# Mutating a minibinder against a Microbacterium Htaa protein

The target is an Htaa protein from an unclassified Microbacterium, possibly a single domain of it. The binding site spans a helical segment, nearby strands and several loops, and mixes hydrophobic with charged side chains.

Target sequence: MTPRADQSVPVSDSAARASLAWAVKPSFWSYVLDAGGSITAVGSAEIVGAEVRFPTVAPPAAGGATNRRSFVGGVIFDAHHGALRAAVFDPALEESSTGTTLTARLGIHDVERVALADIDPRTLSATLRLEGAMLFDFRYAPGTELAPVRLV

Starting minibinder, 87 residues: SEEESEPFTEEELRELRRIRKRLGEEIDELIERHRRAGRPITQEEFDELVYRVLREANAPKRRYRRPLRRLIDQGARRIARYSAELQ

Here is the predicted structure of the unmutated complex.
């Protein structure tokens, strides 16, 4: 059963189970593969075509971080025998008075979360934040467009 | 994670000190220019300054993520204090 844009099933149940689909940055994806590197899904995440799908974490029943949608799993981009490595773990969409932010840990053992990108609520486009540039070792400037996010 | 657990070499420490010094000088100048103009510093202006300093250093490495994040956070707090002074 494939999710549809019109969302003919009840939204609350579908949204609670939706995965985050994200290609990260297609040109970076291509660069890693062209360099003979690897892109590896970790934990419950899966690579589907040219994007990563991160399963949802069931939301807390009571008022925890109610403005946060959490997902689980990771992806590791590795090239040049580890000299180029980028990792995204346990991404989340966080709402605040300033908008929607995609956050994640940048390593499997990291406790701290990084604000990777600002998410446009209409188009779901992702725009790299300064903190997020750490994911790419500042290879790309803040303001760089990343792949849009999708809930599937 | 092996790279993150090893001590920094003397060369790496010198590089981090150069980055810290250059970033501090550039933030001082940014604040002074905006203070003279009576204008707030935008997030975009701060982000562009930090990005430029790091790219000019031609040295940012995954090993430097934690010290660089600390430097960026410190700079952001300075910018926020300046902006609050204008209100």
């Amino acid at each position: 059963m494939t999710p549809r844009a019109d969302q003919s099933v009840p939204v609350s149940d579908s949204a609670a189970r939706a995965s985050l689909a994200w290609a990260v940055k297609p040109s970076f994806w291509s660069y890693v593969l062209d360099a003979g590197g690897s892109i590896t899904a970790v934990g419950s995440a899966e690579i589907v075509g040219a994007e990563v799908r991160f399963p949802t974490v069931a939301p807390p029943a009571a008022g925890g971080a109610t403005n946060r949608r959490s997902f689980v799993g990771g992806v590791i981009f590795d090239a040049h025998h580890g000299a180029l490595r980028a990792a995204v773990f346990d991404p989340a969409l966080e709402e605040s008075s300033t908008g929607t932010t995609l956050t994640a840990r940048l390593g499997i053992h990291d406790v701290e979360r990084v604000a990777l990108a600002d998410i446009d609520p209409r188009t779901l486009s992702a725009t790299l934040r300064l903190e997020g540039a750490m994911l790419f070792d500042f290879r790309y400037a803040p303001g760089t467009e990343l792949a849009p996010v999708r809930l599937v | 994670s092996e790279e993150e657990s090893e001590p920094f070499t003397e060369e790496e420490l010198r590089e981090l000190r150069r980055i810290r010094k250059r970033l501090g000088e550039e933030i001082d100048e940014l604040i002074e220019r905006h203070r003279r103009a009576g204008r707030p510093i935008t997030q975009e202006e701060f982000d562009e300054l930090v990005y430029r300093v790091l790219r000019e250093a031609n040295a940012p490495k995954r090993r430097y993520r934690r010290p660089l994040r600390r430097l960026i956070d410190q700079g952001a707090r300075r910018i926020a204090r300046y902006s609050a002074e204008l209100q």

All structures and binding outcomes here come from computation, not measurement. Each variant is made from the best design so far, called the parent, and its mutations are kept only if it becomes the new parent. Mutations always refer to the binder.

## Glu4Asp + Lys61Glu

What happens when one loop acid is shortened and another loop residue reverses its charge? Predicted affinity decreases. Position 4 has no lasting target contact either way, while Glu61 loses the light touch of Lys61 on the target's Asp137. An acid near that aspartate may be unfavorable, but such sparse contacts explain little.

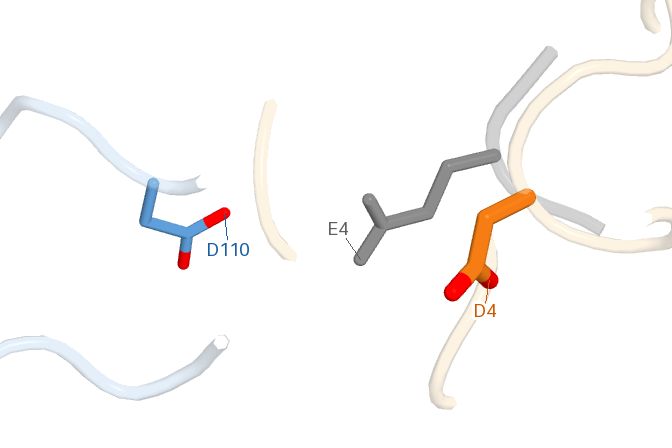
Glu4Asp with target Asp110; close-ups show the old side chain in gray, the new one in orange and target residues in blue. Each close-up shows one of several predicted models, with close polar atoms joined by dashes; the text goes by what most predictions agree on, which may be fewer bonds.

## Phe46Met + Tyr51Trp

How does helix 2 take a methionine and a larger ring? Predicted affinity is essentially unchanged, so the parent stays. Position 46 still only grazes target Leu130. Trp51 keeps the tyrosine's packing on target Phe138, Tyr140, Ala141 and Pro142 and adds hydrogen bonds to that loop's backbone, without a net gain for the pair.

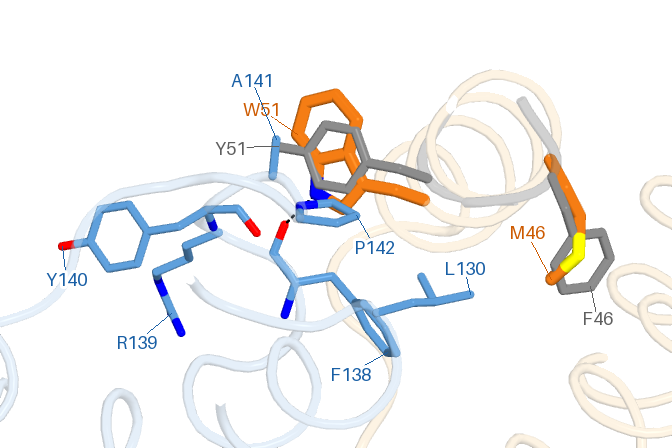
Phe46Met + Tyr51Trp with target Leu130 and the loop from Phe138 to Pro142.

## Ile72Val

Does one methyl group in helix 3 matter? Predicted affinity decreases sharply. Ile72 packs against target Leu130, which the shorter valine scarcely reaches. This hydrophobic contact appears to need the extra length.

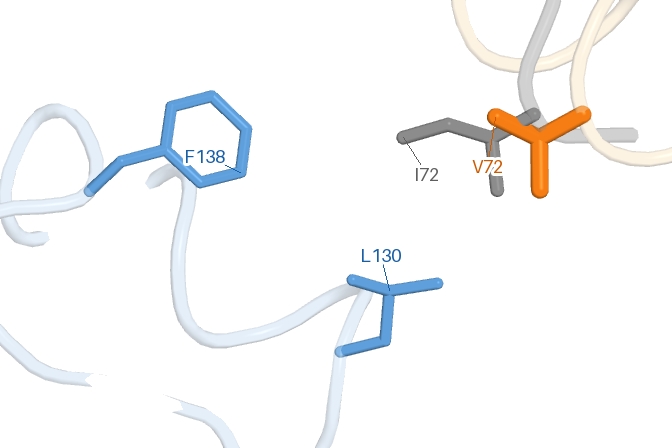
Ile72Val with target Leu130 and Phe138.

## Tyr51Phe + Arg55His

What follows when helix 2 loses a hydroxyl and trades an arginine for histidine? Predicted affinity increases, and this variant becomes the parent. Phe51 covers the same target loop residues as tyrosine did. Arg55 only brushed target Phe138 and Arg139, whereas His55 hydrogen-bonds to the Phe138 backbone. Either mutation, or both, could be responsible.

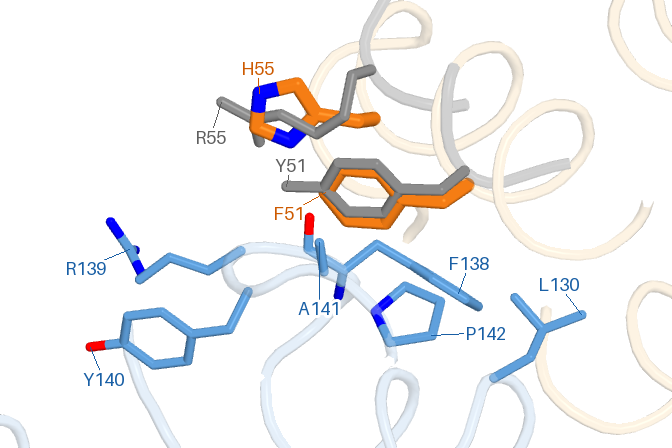
Tyr51Phe + Arg55His with target Leu130 and the loop from Phe138 to Pro142.

## Ala59Ser + Arg69Asn

How do small polar residues fare in a loop and in helix 3? The variant comes out far behind in the prediction. Arg69 formed salt bridges with target Glu112 and Glu131, bonded to the Arg113 backbone and packed on Met134; Asn69 makes only glancing contact, probably because it is too short. Ser59 loses a faint contact with target Asp137, and the binder's Pro60 comes away from Phe138.

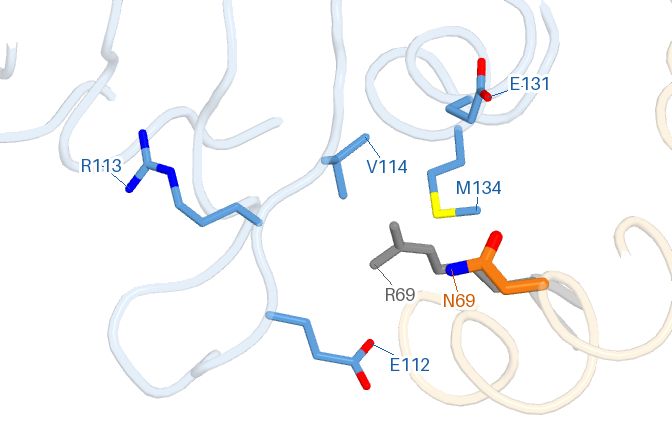
Arg69Asn with target Glu112, Arg113, Val114, Glu131 and Met134.

## Asp47Met + Arg66Asn

What is the effect of removing a charge from each of helices 2 and 3? The pair is predicted to destabilize the complex severely, and no reliable binding pose emerges. In the parent, Asp47 rests on target Leu130 and Pro142, and Arg66 lightly touches Glu112. Without a pose, the loss cannot be traced to either position.

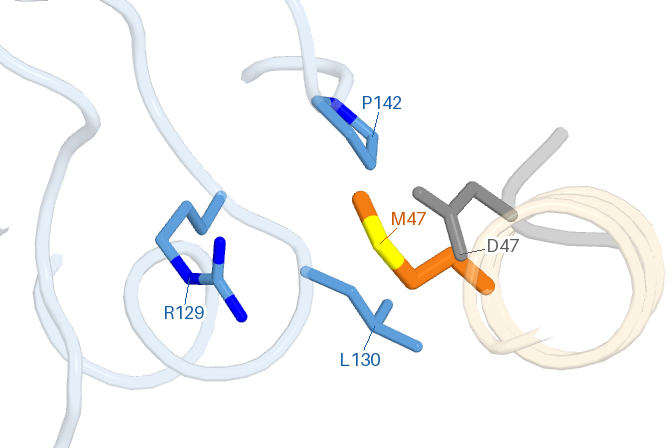
Asp47Met with target Arg129, Leu130 and Pro142.

## His55Arg + Arg62Asp

What if arginine returns to position 55 while position 62 turns acidic? Predicted affinity decreases greatly. Arg62, in helix 3, packed on target Arg85 and bonded to its backbone despite their like charges. Asp62 hardly reaches it, suggesting that an opposite charge cannot replace the packing. Meanwhile, the backbone bond from position 55 shifts from target Phe138 to Arg139, and the binder's Arg65 loses its salt bridge with Asp137.

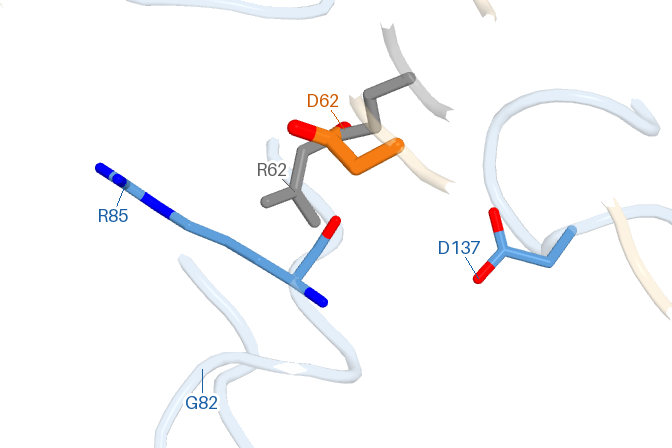
Arg62Asp with target Gly82, Arg85 and Asp137.

## Asp47Asn + Leu68Ser

How does an amide at position 47 combine with a serine in helix 3? This variant falls far behind in the prediction and cannot be placed confidently on the target. Asp47 lay against target Leu130 and Pro142, while Leu68 only skimmed Phe138. Losing the leucine might weaken the binder's own core, though the two mutations cannot be separated.

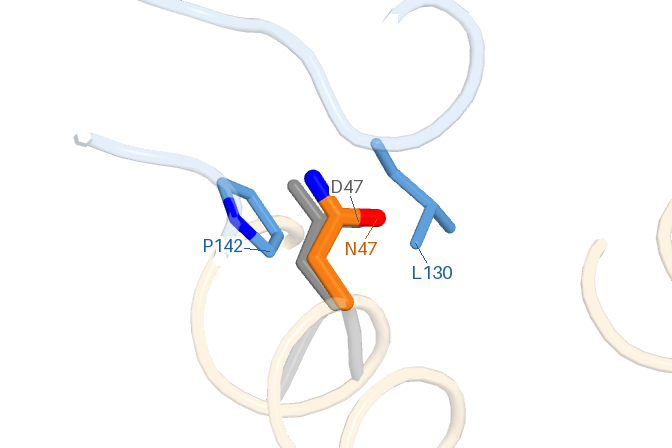
Asp47Asn, laid onto the parent's pose, with target Leu130 and Pro142.

## Phe51Lys

What does lysine do in place of the ring at position 51? It is predicted to destabilize the complex strongly, leaving no dependable pose. Phe51 lies across target Phe138, Tyr140, Ala141 and Pro142. A flexible, charged side chain is probably a poor match for this largely nonpolar surface.

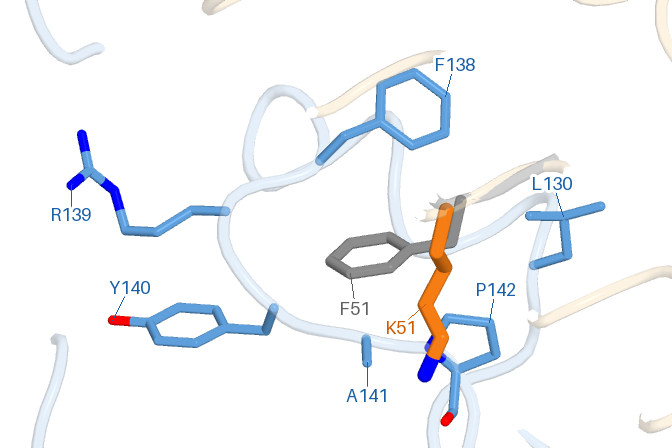
Phe51Lys, laid onto the parent's pose, with target Leu130 and the loop from Phe138 to Pro142.

## Leu54Tyr

How does tyrosine compare with leucine at this helix 2 position? Predicted affinity decreases. Both pack on target Phe138, so the contacts offer no clear cause. The bulkier ring may fit the space less well.

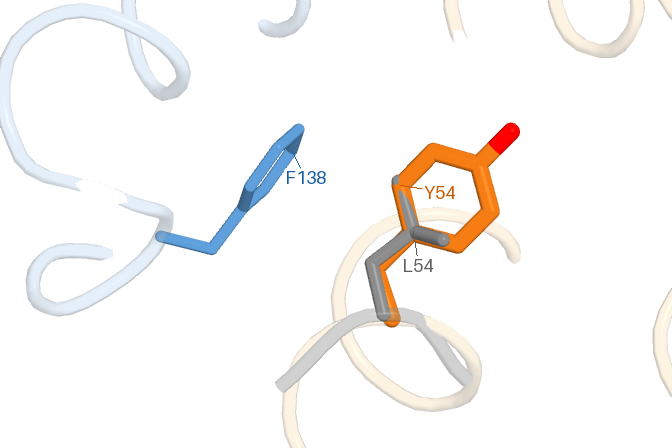
Leu54Tyr with target Phe138.

## Arg62Tyr

What does an aromatic side chain do beside target Arg85? It is predicted to stabilize the complex, and the variant becomes the parent. Tyr62 packs on target Arg85 and Ala87 and hydrogen-bonds to the Leu106 backbone. It plausibly succeeds by keeping the bulk that aspartate lacked while removing arginine's repulsion. Nearby, the binder's Arg65 gives up its bonds to Asp137 and the Met134 backbone, and joins Arg66 in forming salt bridges with target Asp110.

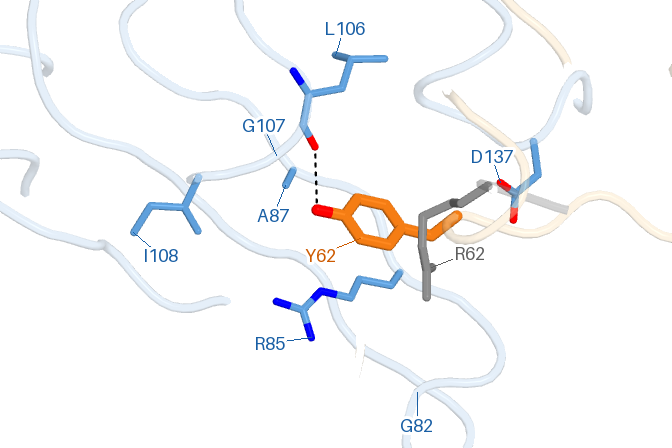
Arg62Tyr with target Gly82, Arg85, Ala87, Leu106, Gly107, Ile108 and Asp137.

## Phe51Tyr + Pro60Tyr

How does the design respond to tyrosines in helix 2 and the following loop? Predicted affinity decreases steeply. Tyr51 keeps the same partners, and Tyr60 packs on target Asp137 and Phe138, where proline only grazed Asp137. However, the binder's Arg65 stops packing on Met134. Replacing the rigid proline may disturb the loop leading into helix 3.

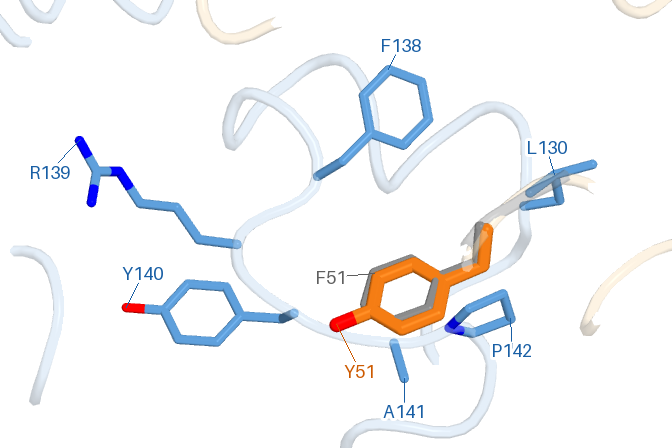
Phe51Tyr with target Leu130 and the loop from Phe138 to Pro142.

## Pro67Ala

What comes of replacing the proline within helix 3? The variant comes out behind in the prediction. Neither residue holds a contact with the target, and the binder's Ile72 even gains packing on Phe138, so contacts do not account for the result. Proline may help set the helix's shape.

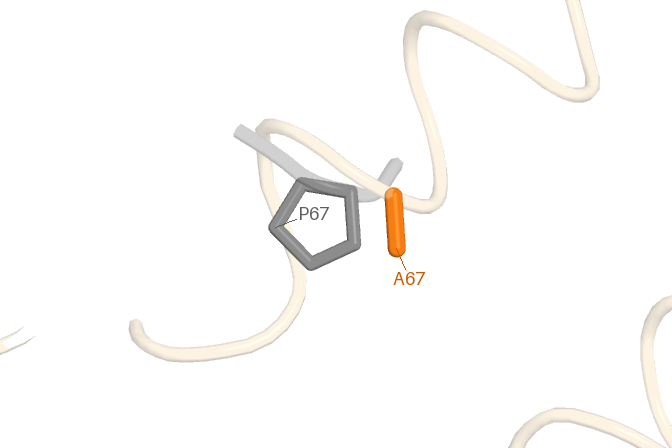
Pro67Ala, with no target residue near enough to be drawn.

## His55Asp + Pro60His

What if position 55 becomes acidic and histidine appears at position 60? The combination is predicted to destabilize the complex greatly. Asp55 loses the hydrogen bond to target Phe138. His60 bonds to the backbone of Asp137 and Phe138 and packs on Arg139, but the binder's Arg65 loses its salt bridge with Asp110. The new bonds apparently fail to offset what is lost.

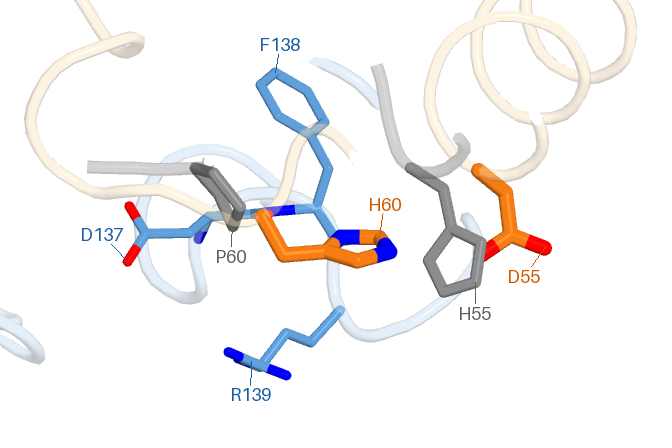
His55Asp + Pro60His with target Asp137, Phe138 and Arg139.

## Glu4Gln

What does neutralizing this N-terminal loop residue do? Predicted affinity decreases. In the current parent, Glu4 sits near the like charge of target Asp110, while Gln4 just brushes His109. Relieving that repulsion might be expected to help, so the contacts leave this outcome unexplained.

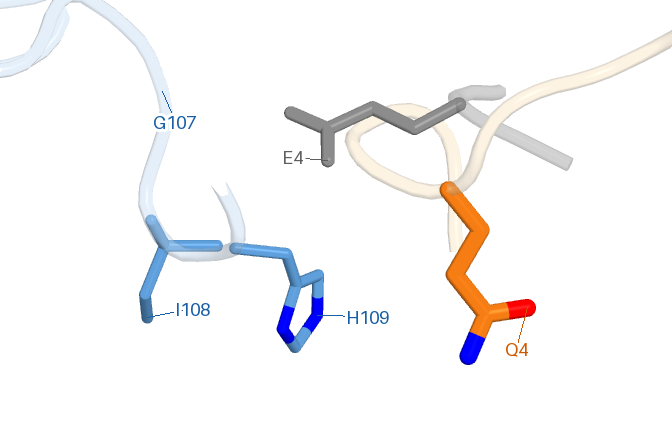
Glu4Gln with target Gly107, Ile108 and His109.

## Asp47Ser

How does serine do at position 47? It comes out behind in the prediction. Both side chains pack on target Leu130, and no lost contact explains the difference. This single mutation does show a preference for aspartate over serine.

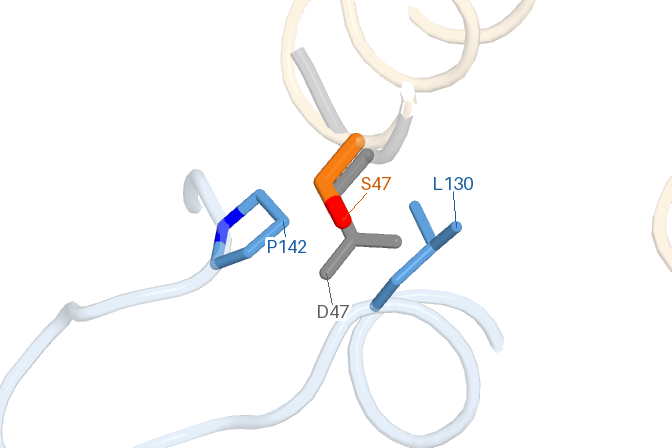
Asp47Ser with target Leu130 and Pro142.

## Leu54Phe + Arg65Glu

What happens with a ring at position 54 and a reversed charge in helix 3? Predicted affinity decreases drastically, and no trustworthy pose remains. Leu54 packed on target Phe138, while Arg65 packed on Leu106 and Met134 and paired with Asp110. Glutamate would probably repel that aspartate, although the larger residue at 54 may also contribute.

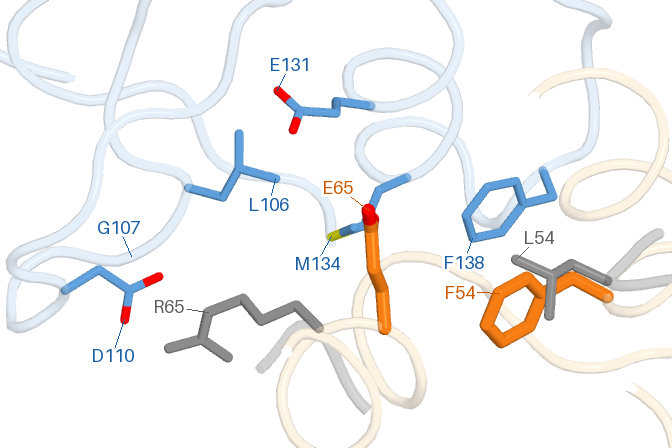
Leu54Phe + Arg65Glu, laid onto the parent's pose, with target Leu106, Gly107, Asp110, Glu131, Met134 and Phe138.

## Phe51Tyr

What does the hydroxyl at position 51 do by itself? It is predicted to destabilize the complex. The ring keeps its partners, but the binder's Arg65 trades its Asp110 salt bridge for backbone bonds to target Arg85, Met134 and Leu135, hinting at a shifted fit. The loss is smaller than with Phe51Tyr + Pro60Tyr, suggesting that Tyr60 carried its own cost.

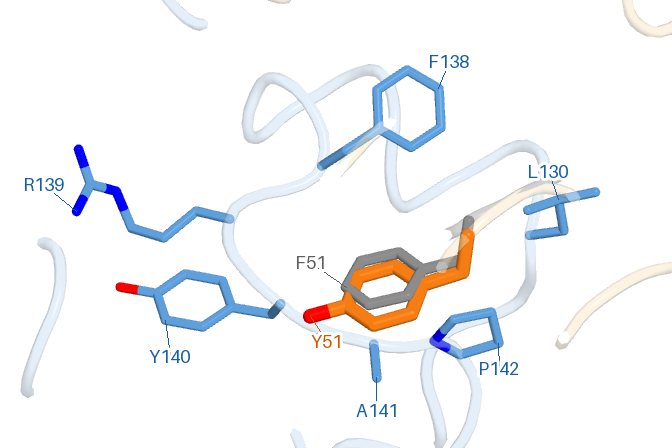
Phe51Tyr with target Leu130 and the loop from Phe138 to Pro142.

## Arg69Leu + Arg81Lys

How does helix 3 fare with leucine and lysine replacing two arginines? The variant comes out ahead in the prediction, and both mutations are kept. Leu69 gives up a salt bridge with target Glu112 and a backbone bond to Arg113, but packs on Val114, Glu131 and Met134. The binder's Phe46, Phe51 and Leu68 also gain packing on Leu130, Arg139 and Met134, respectively. Position 81 has no lasting target contact, so nonpolar packing by Leu69 is the likelier cause, though it is not tested alone.

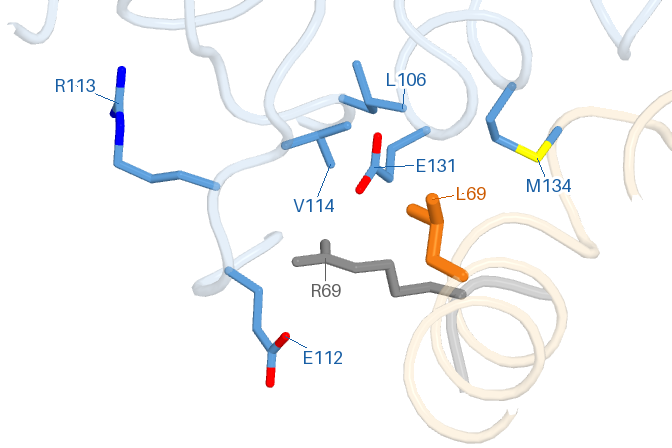
Arg69Leu with target Leu106, Glu112, Arg113, Val114, Glu131 and Met134.

## What this target wants from a binder

The best design carries Tyr51Phe + Arg55His + Arg62Tyr + Arg69Leu + Arg81Lys. Its predicted affinity is far above that of the starting design, and its interface is modelled with confidence.

Final sequence: SEEESEPFTEEELRELRRIRKRLGEEIDELIERHRRAGRPITQEEFDELVFRVLHEANAPKYRYRRPLLRLIDQGARRIAKYSAELQ

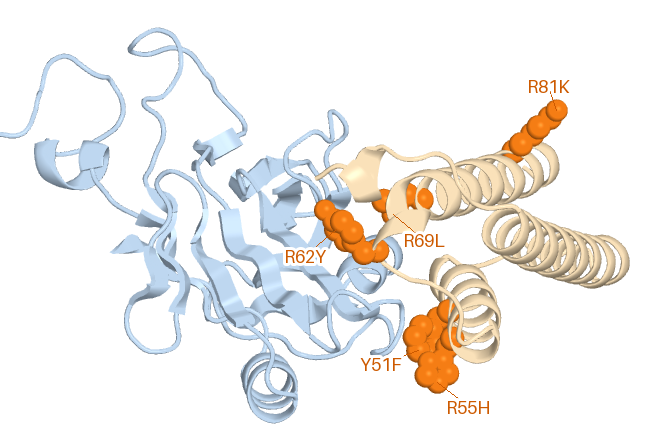
The whole final complex, with the target in pale blue, the binder in pale orange and side chains that differ from the start as orange spheres.

The predictions favor close hydrophobic packing around target Leu130, Met134 and Phe138. Binder position 51 needs an aromatic ring across the loop from Phe138 to Pro142, with phenylalanine preferred to tyrosine. Position 72 favors the reach of isoleucine, and position 54 favors leucine over an aromatic residue. Leu69 suits the patch around target Val114 and Met134, while the binder's Phe46, Val50 and Leu68 complete the nonpolar face.

Around that face, the predictions favor tyrosine at binder position 62, against target Arg85 and Ala87. The best design also bonds His55 to the target's Phe138 backbone and pairs Arg65 and Arg66 with Asp110, though these binder positions are only changed in pairs. Glu4, Asp47, Pro60 and Pro67 are worth retaining, even where contacts do not show why.

The predictions argue against lysine at 51 and valine at 72 and, less certainly, against asparagine at 69 or acids at 55, 62 and 65. Extra hydrogen bonds alone are a poor guide, since several variants gain them without any increase in predicted affinity.